# Minibinder mutants against the Holliday junction resolvase RecU

The target was the Holliday junction resolvase RecU from Alicyclobacillaceae.

Target sequence: MKSRKLPGTTQANRGMGLERLLDMTNNAYRNRGQADVNKRPTPVKIQKRLPTGGVVGFLEKASTVDYDGTYRRRSLQFEAKSTKIATSFAFDNLHKHQVEHLRRSLRYGAIAFLIIEFATRHETYFVPAPVIITAWDEMERGGRKSITYDHIREAGELIKPTNGVPLDYLVAVDKWIEIETQLASASV

Starting binder sequence: DIIDPYALMAALFLLYKRLRGKSSSPNAKEFLSELRSIYSEFKNNGDLDEIAEKLEKLMKKVR

Predicted complex (target, then binder):
């Protein structure tokens, strides 16, 4: 008699999708010398160190975004979020400090954005931070507490598994740089 | 009433994408030149009210 099979992990829904795909993508970018992008660890205020090498502490409020890096001499600053709602991205997925970090990053010339997965659509979008900040500020003035899928589809870029990586978001970053270059071109 | 520079940046990028998608349209080159001028004012810390007004007029020309 064969041993009993362990129940499979619910693979579609366990965060394996977006965060793991970004880890694979970022590792590939780094290994081929294309970009150096890292996920920031969650800060912990250490109260006590254990003799075993562990710590006791509590989570600190983060003051930055989850991912940062360098590509083509530009700073990249972004968050990655997933939703099972097919029609909108709710702002309860964001914290004010994340939005404020993106706002500051834009002022200093960084390429700042969100990567938003619509899990039920199997689509992942690169969304420029100015789009998110504008909609967030409307919410803070009493407006809609979300941004629609249709708005994200029009204003953002669909991320595809190209060039040997599962979430080739640097293609969208290249389009951002192209827009800047074309808009900065002097008239002839 | 408060001009939001991030709304202007989002509009500039979106309008560029629309103009690129309409490259066969008459006057697309002229509209792109106007957009570049507006972007230059934005990047050089120009008057946000003037920039918003120019952008709004250009959006009316781009159907």
């Amino acid at each position: 008699m064969k041993s009993r099979k362990l129940p499979g992990t619910t693979q579609a829904n366990r965060g394996m999708g977006l965060e793991r795909l970004l880890d694979m993508t970022n590792n590939a970018y780094r290994n081929r010398g294309q970009a150096d992008v890292n996920k920031r660890p969650t800060p912990v205020k250490i109260q006590k160190r254990l003799p075993t090498g562990g710590v006791v502490g509590f989570l600190e409020k983060a003051s930055t975004v989850d991912y940062d890096g360098t590509y083509r001499r530009r700073s990249l600053q972004f968050e990655a979020k997933s939703t099972k709602i097919a029609t909108s991205f709710a702002f309860d997925n964001l914290h004010k400090h994340q939005v404020e970090h993106l706002r500051r990053s834009l002022r200093y010339g960084a390429i700042a954005f969100l990567i938003i997965e619509f899990a039920t659509r199997h689509e992942t979008y690169f969304v420029p931070a100015p789009v998110i900040i504008t909609a967030w500020d409307e919410m803070e003035r009493g407006g809609r507490k979300s941004i629609t899928y249709d708005h994200i589809r029009e204003a953002g870029e669909l991320i595809k598994p190209t060039n040997g990586v599962p979430l080739d978001y640097l293609v969208a970053v290249d389009k951002w740089i192209e827009i800047e270059t074309q808009l900065a071109s002097a008239s002839v | 009433d408060i001009i939001d520079p991030y709304a202007l940046m989002a509009a500039l990028f979106l309008l560029y994408k629309r103009l690129r998608g309409k490259s066969s349209s008459p006057n697309a080159k002229e509209f792109l030149s106007e957009l570049r001028s507006i972007y230059s004012e934005f990047k050089n810390n120009g008057d946000l009210d003037e920039i918003a007004e120019k952008l709004e007029k250009l959006m009316k020309k781009v159907r």

All structures and binding outcomes below were predicted by computer, not measured.

## Helix 1 and neighboring positions

M9E+L12H+Y39A was predicted to be very harmful to binding, so the starting design remained the template for further mutation. Binder Met9 had rested on target Pro130 and Trp176, Tyr39 had covered target Leu183 and Ala184, and Leu12 had grazed Leu183. The mutant could not be placed reliably, perhaps because it lost nonpolar surface at several points at once.

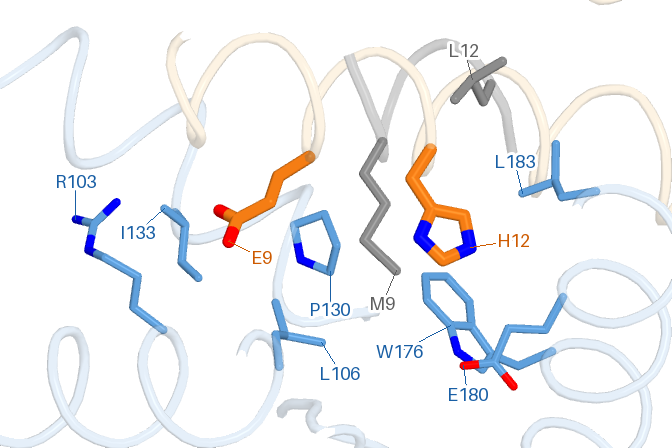
M9E and L12H near target Pro130, Trp176 and Leu183, with old side chains in gray, new ones in orange and target residues in blue. In every panel, a dashed line is a polar contact in that particular model; the text counts only contacts that most of the models share.

Computationally, the binder carrying D4V+F13G bound far less favorably than the template, and its position on the target was uncertain. Binder Asp4 had sat near the like charge of target Asp137, while Phe13 had lain against target Trp176, Ile179 and Leu183. Glycine leaves such a hydrophobic patch uncovered and weakens helices, making F13G the likelier cause, though it was not tested alone.

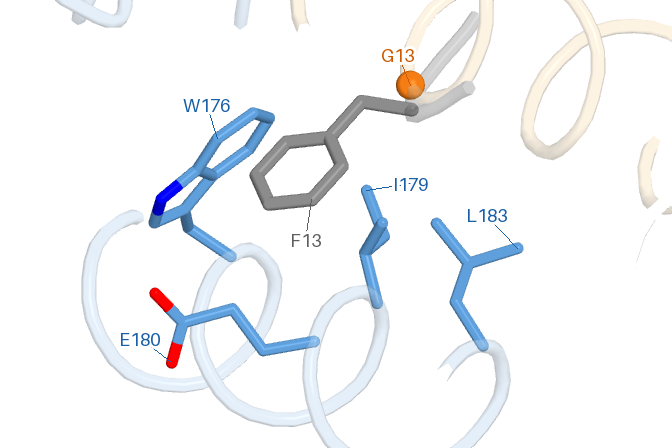
F13G beside target Trp176, Ile179, Glu180 and Leu183.

A7P+M9P presumably made the binder far inferior to the template, and no dependable complex emerged. Binder Ala7 had touched target Thr134 and hydrogen-bonded to it through the backbone, and Met9 had contacted target Pro130 and Trp176. Proline lacks a backbone NH, so the pair probably removed that bond and distorted helix 1.

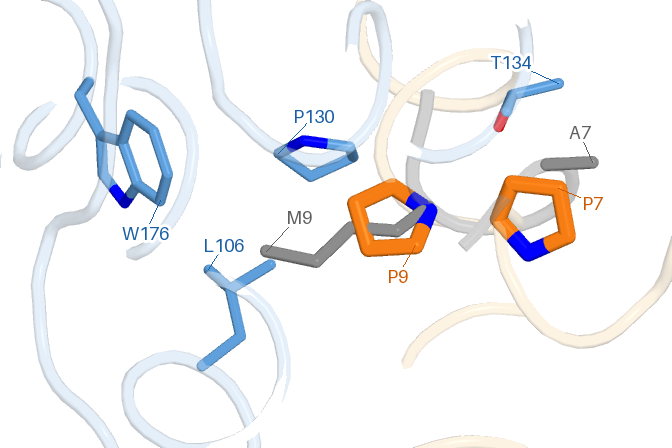
A7P and M9P, laid onto the template's pose, near target Pro130, Thr134 and Trp176.

## Helix 2 and the N-terminal region

R36F was predicted to be harmful to binding. Binder Arg36 had hydrogen-bonded to both the side chain and backbone of target Gln182 and leaned on Leu183 and Ser185. Phenylalanine reached target Leu183 and Ala186 but could not supply those bonds, which likely explains the decline. Some helix 1 contacts also lapsed, including the bond from binder Tyr6 to the backbone of target Arg103.

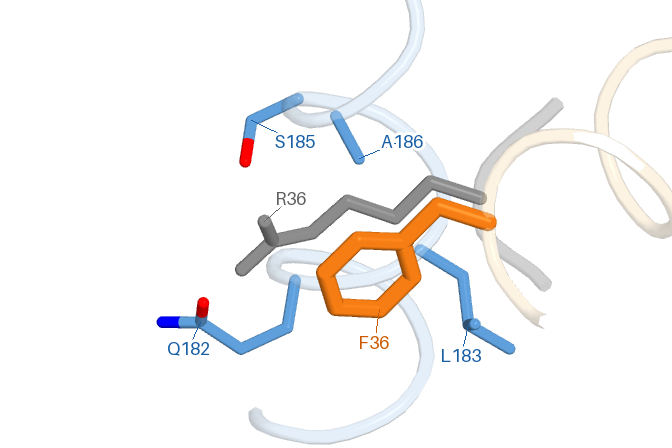
R36F beside target Gln182, Leu183, Ser185 and Ala186.

In the model, the binder carrying D4N bound far more favorably than the template and replaced it. Asp4, in the binder's N-terminal loop, had placed a negative charge near target Asp137. Asparagine is similar in size but neutral, and it hydrogen-bonded to Asp137. Turning repulsion into attraction apparently outweighed the loss of binder Tyr6's bond to target Arg103 and binder Met9's contact with target Trp176.

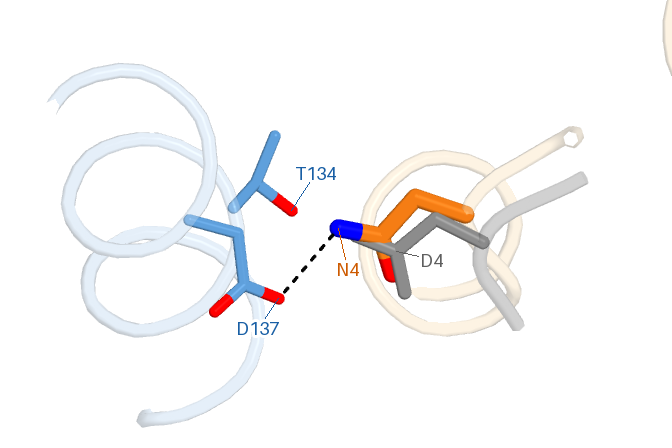
D4N beside target Thr134 and Asp137.

A10G+L35N+R36A presumably left the binder far inferior to the new template, with no trustworthy binding geometry. Binder Ala10 had fitted against target Pro130 and Val131, Leu35 and Arg36 had both touched target Leu183, and Arg36 had also bonded to Gln182. The smaller or more polar replacements probably weakened the grip of both helices, in unknown proportions.

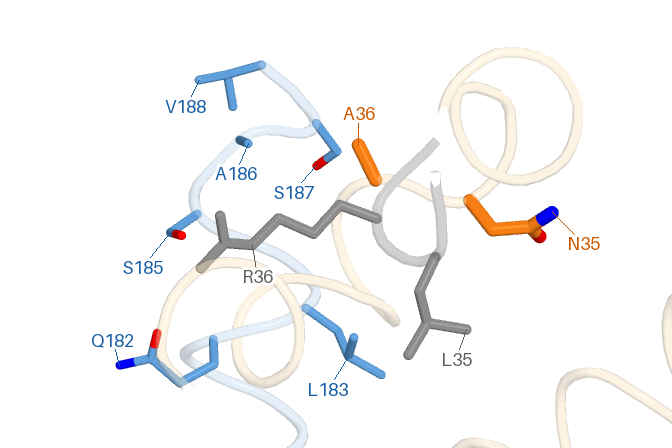
R36A and L35N, laid onto the template's pose, near target Gln182, Leu183 and Ser185.

For binding to the target, Y6V+L14K was computed to be very harmful. Binder Tyr6 had spanned target Arg103, Leu106, Pro130 and Ile133, whereas valine reached only Pro130 and Ile133. Binder Lys14 hardly met target Glu154, against which leucine had rested, so the opposite charges formed no salt bridge. Binder Asn4 and Ala7 also lost their hydrogen bonds to the target, suggesting that this end of the interface had loosened despite added packing by binder Met9 and Phe13.

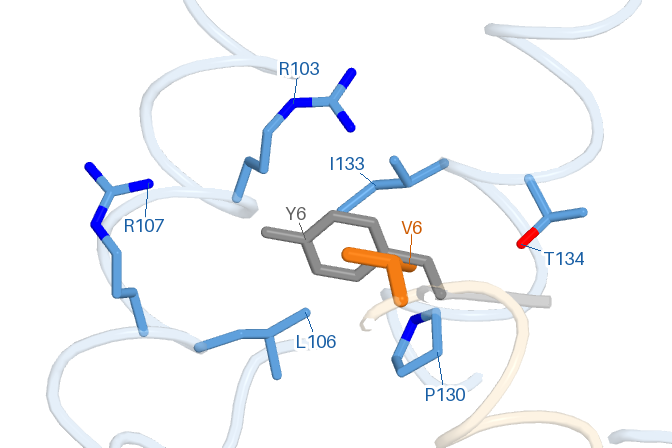
Y6V beside target Arg103, Leu106, Pro130 and Ile133.

Computationally, the binder carrying D1S+R36Q bound more favorably than the template, and both mutations were carried forward. Binder Gln36 kept arginine's contact with target Leu183 and its bond to the Gln182 backbone, while exchanging the bond to the Gln182 side chain for one to Ser187. Binder Met9 and Phe13 also gained contacts with target Trp176 and Leu183, respectively. Binder position 1 made no lasting contact in either form, so R36Q was the more plausible contributor, although it was not isolated.

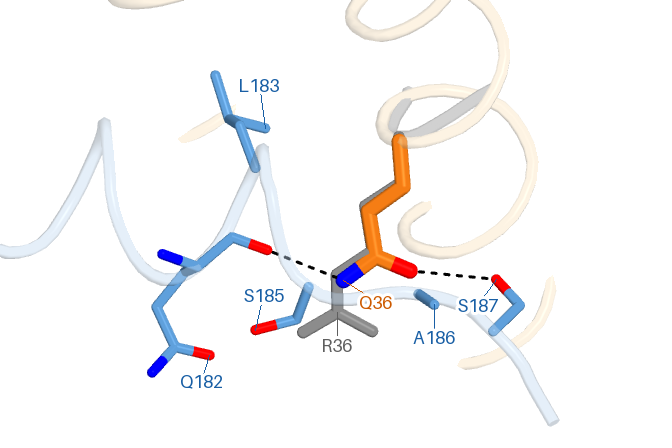
R36Q beside target Gln182, Leu183 and Ser187.

S33N presumably left the binder on par with the template and was not retained. Binder Ser33 had no stable partner on the target, while asparagine hydrogen-bonded to target Ser187. An exposed bond to a terminal loop may gain little over bonding to water.

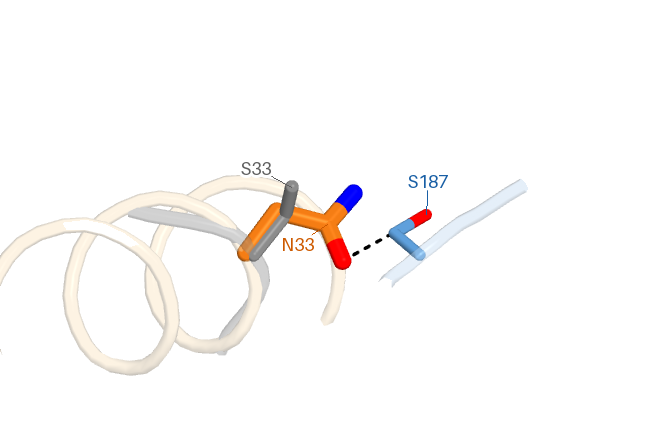
S33N beside target Ser187.

## The face around target Ile179 and Leu183, and outlying positions

M9I+F13H+R20N was predicted to be inconsequential for binding, and the template stood. Binder Ile9 preserved methionine's contacts with target Pro130 and Trp176. Binder His13 stayed on target Trp176 and Ile179 but lost Leu183, and Asn20 gave up arginine's salt bridge to target Glu178. Either these losses mattered little or they were offset within the mutant.

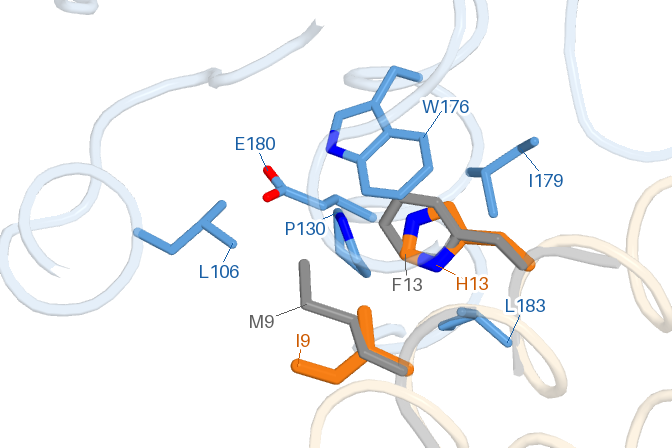
F13H and M9I near target Pro130, Trp176, Ile179 and Leu183.

The binder carrying S40A+L48D was modelled as binding less favorably than the template. Neither position touched the target consistently before or after mutation, so direct contacts did not explain the result. The bond between binder Asn4 and target Asp137 disappeared, possibly because a charge replacing leucine in helix 3 disturbed the binder's fold.

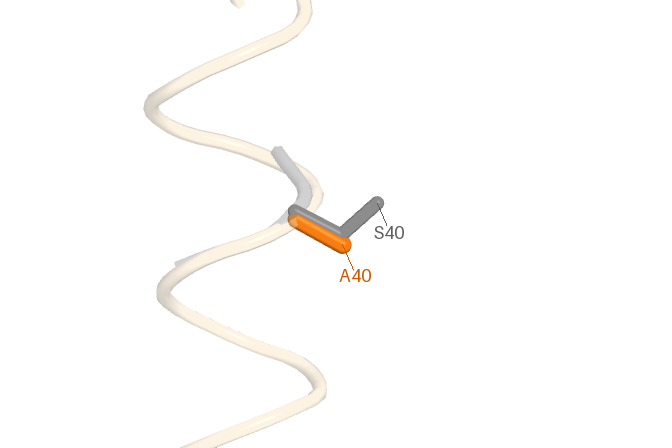
S40A, with no target residue close enough to be drawn.

A7G+Y16F+R18K presumably put the binder on par with the template and was not adopted. Binder Gly7 kept the backbone bond to target Thr134 without alanine's packing. Binder Phe16 covered target Ile179, Gln182 and Leu183 as tyrosine had, suggesting that the hydroxyl was dispensable. Binder Lys18 only brushed target Glu154, losing arginine's salt bridge at no evident net cost.

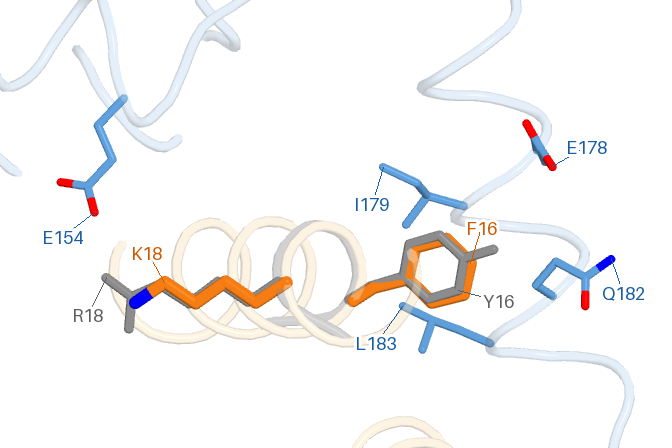
Y16F and R18K near target Glu154, Ile179, Gln182 and Leu183.

For binding to the target, L12M+S33Q+Y39V was predicted to be harmful. Binder Val39 still touched target Leu183 but, unlike tyrosine, missed Ala184. Binder Met12 lost leucine's marginal contact with Leu183, and position 33 remained unengaged. Binder Phe13 and Tyr16 also slipped off Leu183, and Arg20 approached target Glu157 and the like-charged Lys175. Poorer coverage of Leu183 was a plausible cause, which new polar contacts did not offset.

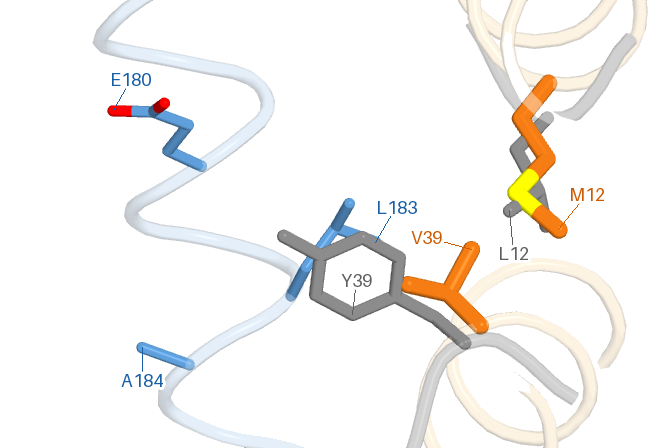
Y39V and L12M near target Glu180, Leu183 and Ala184.

Computationally, the binder carrying F13H+L14Q+Y16M bound more favorably than the template and took its place. Binder His13 kept phenylalanine's partners and added target Glu180, while Met16 preserved tyrosine's contacts. Where leucine had only rested against target Glu154, binder Gln14 hydrogen-bonded to its backbone. Binder Arg20 gained packing against target Glu178 and Ile179 and a bond to Gln182, though Met9 lost target Trp176. F13H had also appeared in a neutral mutant, so the gain may have depended on the combination.

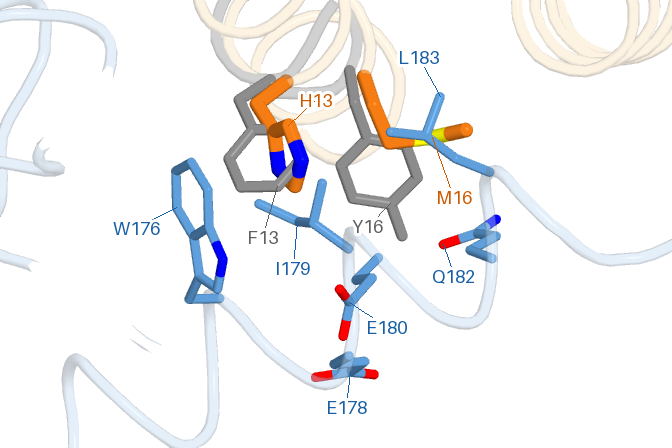
F13H and Y16M near target Trp176, Ile179, Glu180 and Leu183.

## The patch around target Arg103 and Pro130

Y6E+M9I presumably made the binder inferior to the template. Binder Glu6 formed a salt bridge with target Arg103, but lost tyrosine's contacts with Leu106 and Pro130 and brought a negative charge near Asp137. Binder Ile9 touched target Trp176 as well as Pro130. Elsewhere, binder Ala7, His13 and Gln14 lost their respective packing on target Thr134, packing on Leu183 and bond to Glu154.

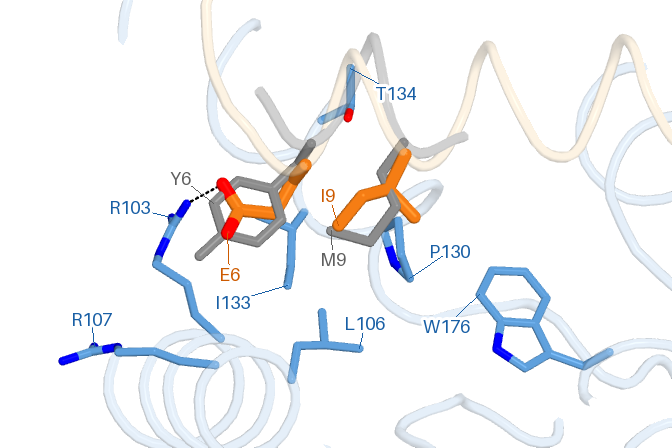
Y6E and M9I near target Arg103, Leu106, Pro130 and Trp176.

Y6E+S40A was predicted to be harmful to binding. Binder Glu6 again paired with target Arg103, lay near Asp137 and left Leu106 and Pro130, while binder position 40 stayed clear of the target. The same losses recurred at binder Ala7, His13 and Gln14. Although Y6E was never tested alone, the shared pattern suggested that its salt bridge could not compensate for the missing ring and added repulsion.

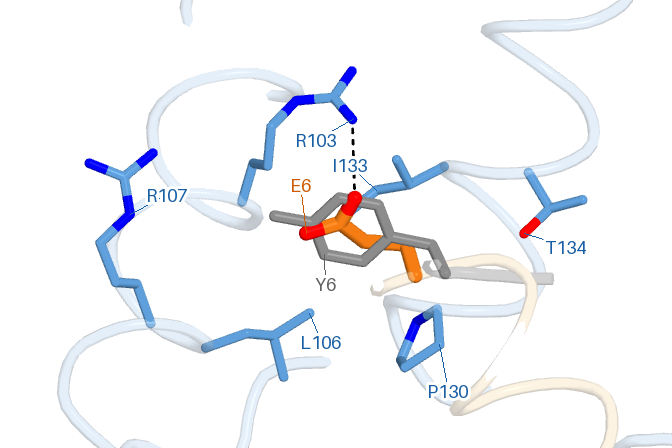
Y6E beside target Arg103, Leu106, Pro130 and Ile133.

## What the predictions favor at this interface

The best design carried D1S+D4N+F13H+L14Q+Y16M+R36Q. It had a confidently modelled interface and was predicted to bind far better than the starting design.

Final binder sequence: SIINPYALMAALHQLMKRLRGKSSSPNAKEFLSELQSIYSEFKNNGDLDEIAEKLEKLMKKVR

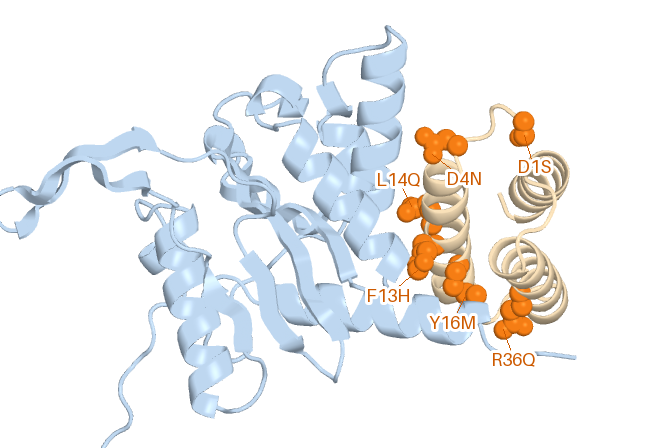
The final complex, with the target in pale blue, the binder in pale orange and side chains that differ from the start as orange spheres.

Near target Asp137, the predictions favored a neutral hydrogen-bond donor at binder position 4, the only improvement traced to a single mutation. They favored tyrosine over valine or glutamate at position 6, with a small Ala10 and a nonpolar residue at position 9 against target Pro130.

The patch of target Trp176, Ile179 and Leu183 appeared to need substantial side chains: phenylalanine or histidine at binder position 13, an aromatic residue or methionine at 16, and Leu35 and Tyr39. Around it, the favored design used binder Gln14 and Gln36 to bond to the target backbone, and Lys17 and Arg20 to pair with target Glu157 and Glu178. Most of these preferences were inferred from combined mutations or retained contacts.

The predictions argued against acidic residues near target Asp137, prolines in helix 1, phenylalanine at binder position 36, and much smaller side chains over either hydrophobic patch.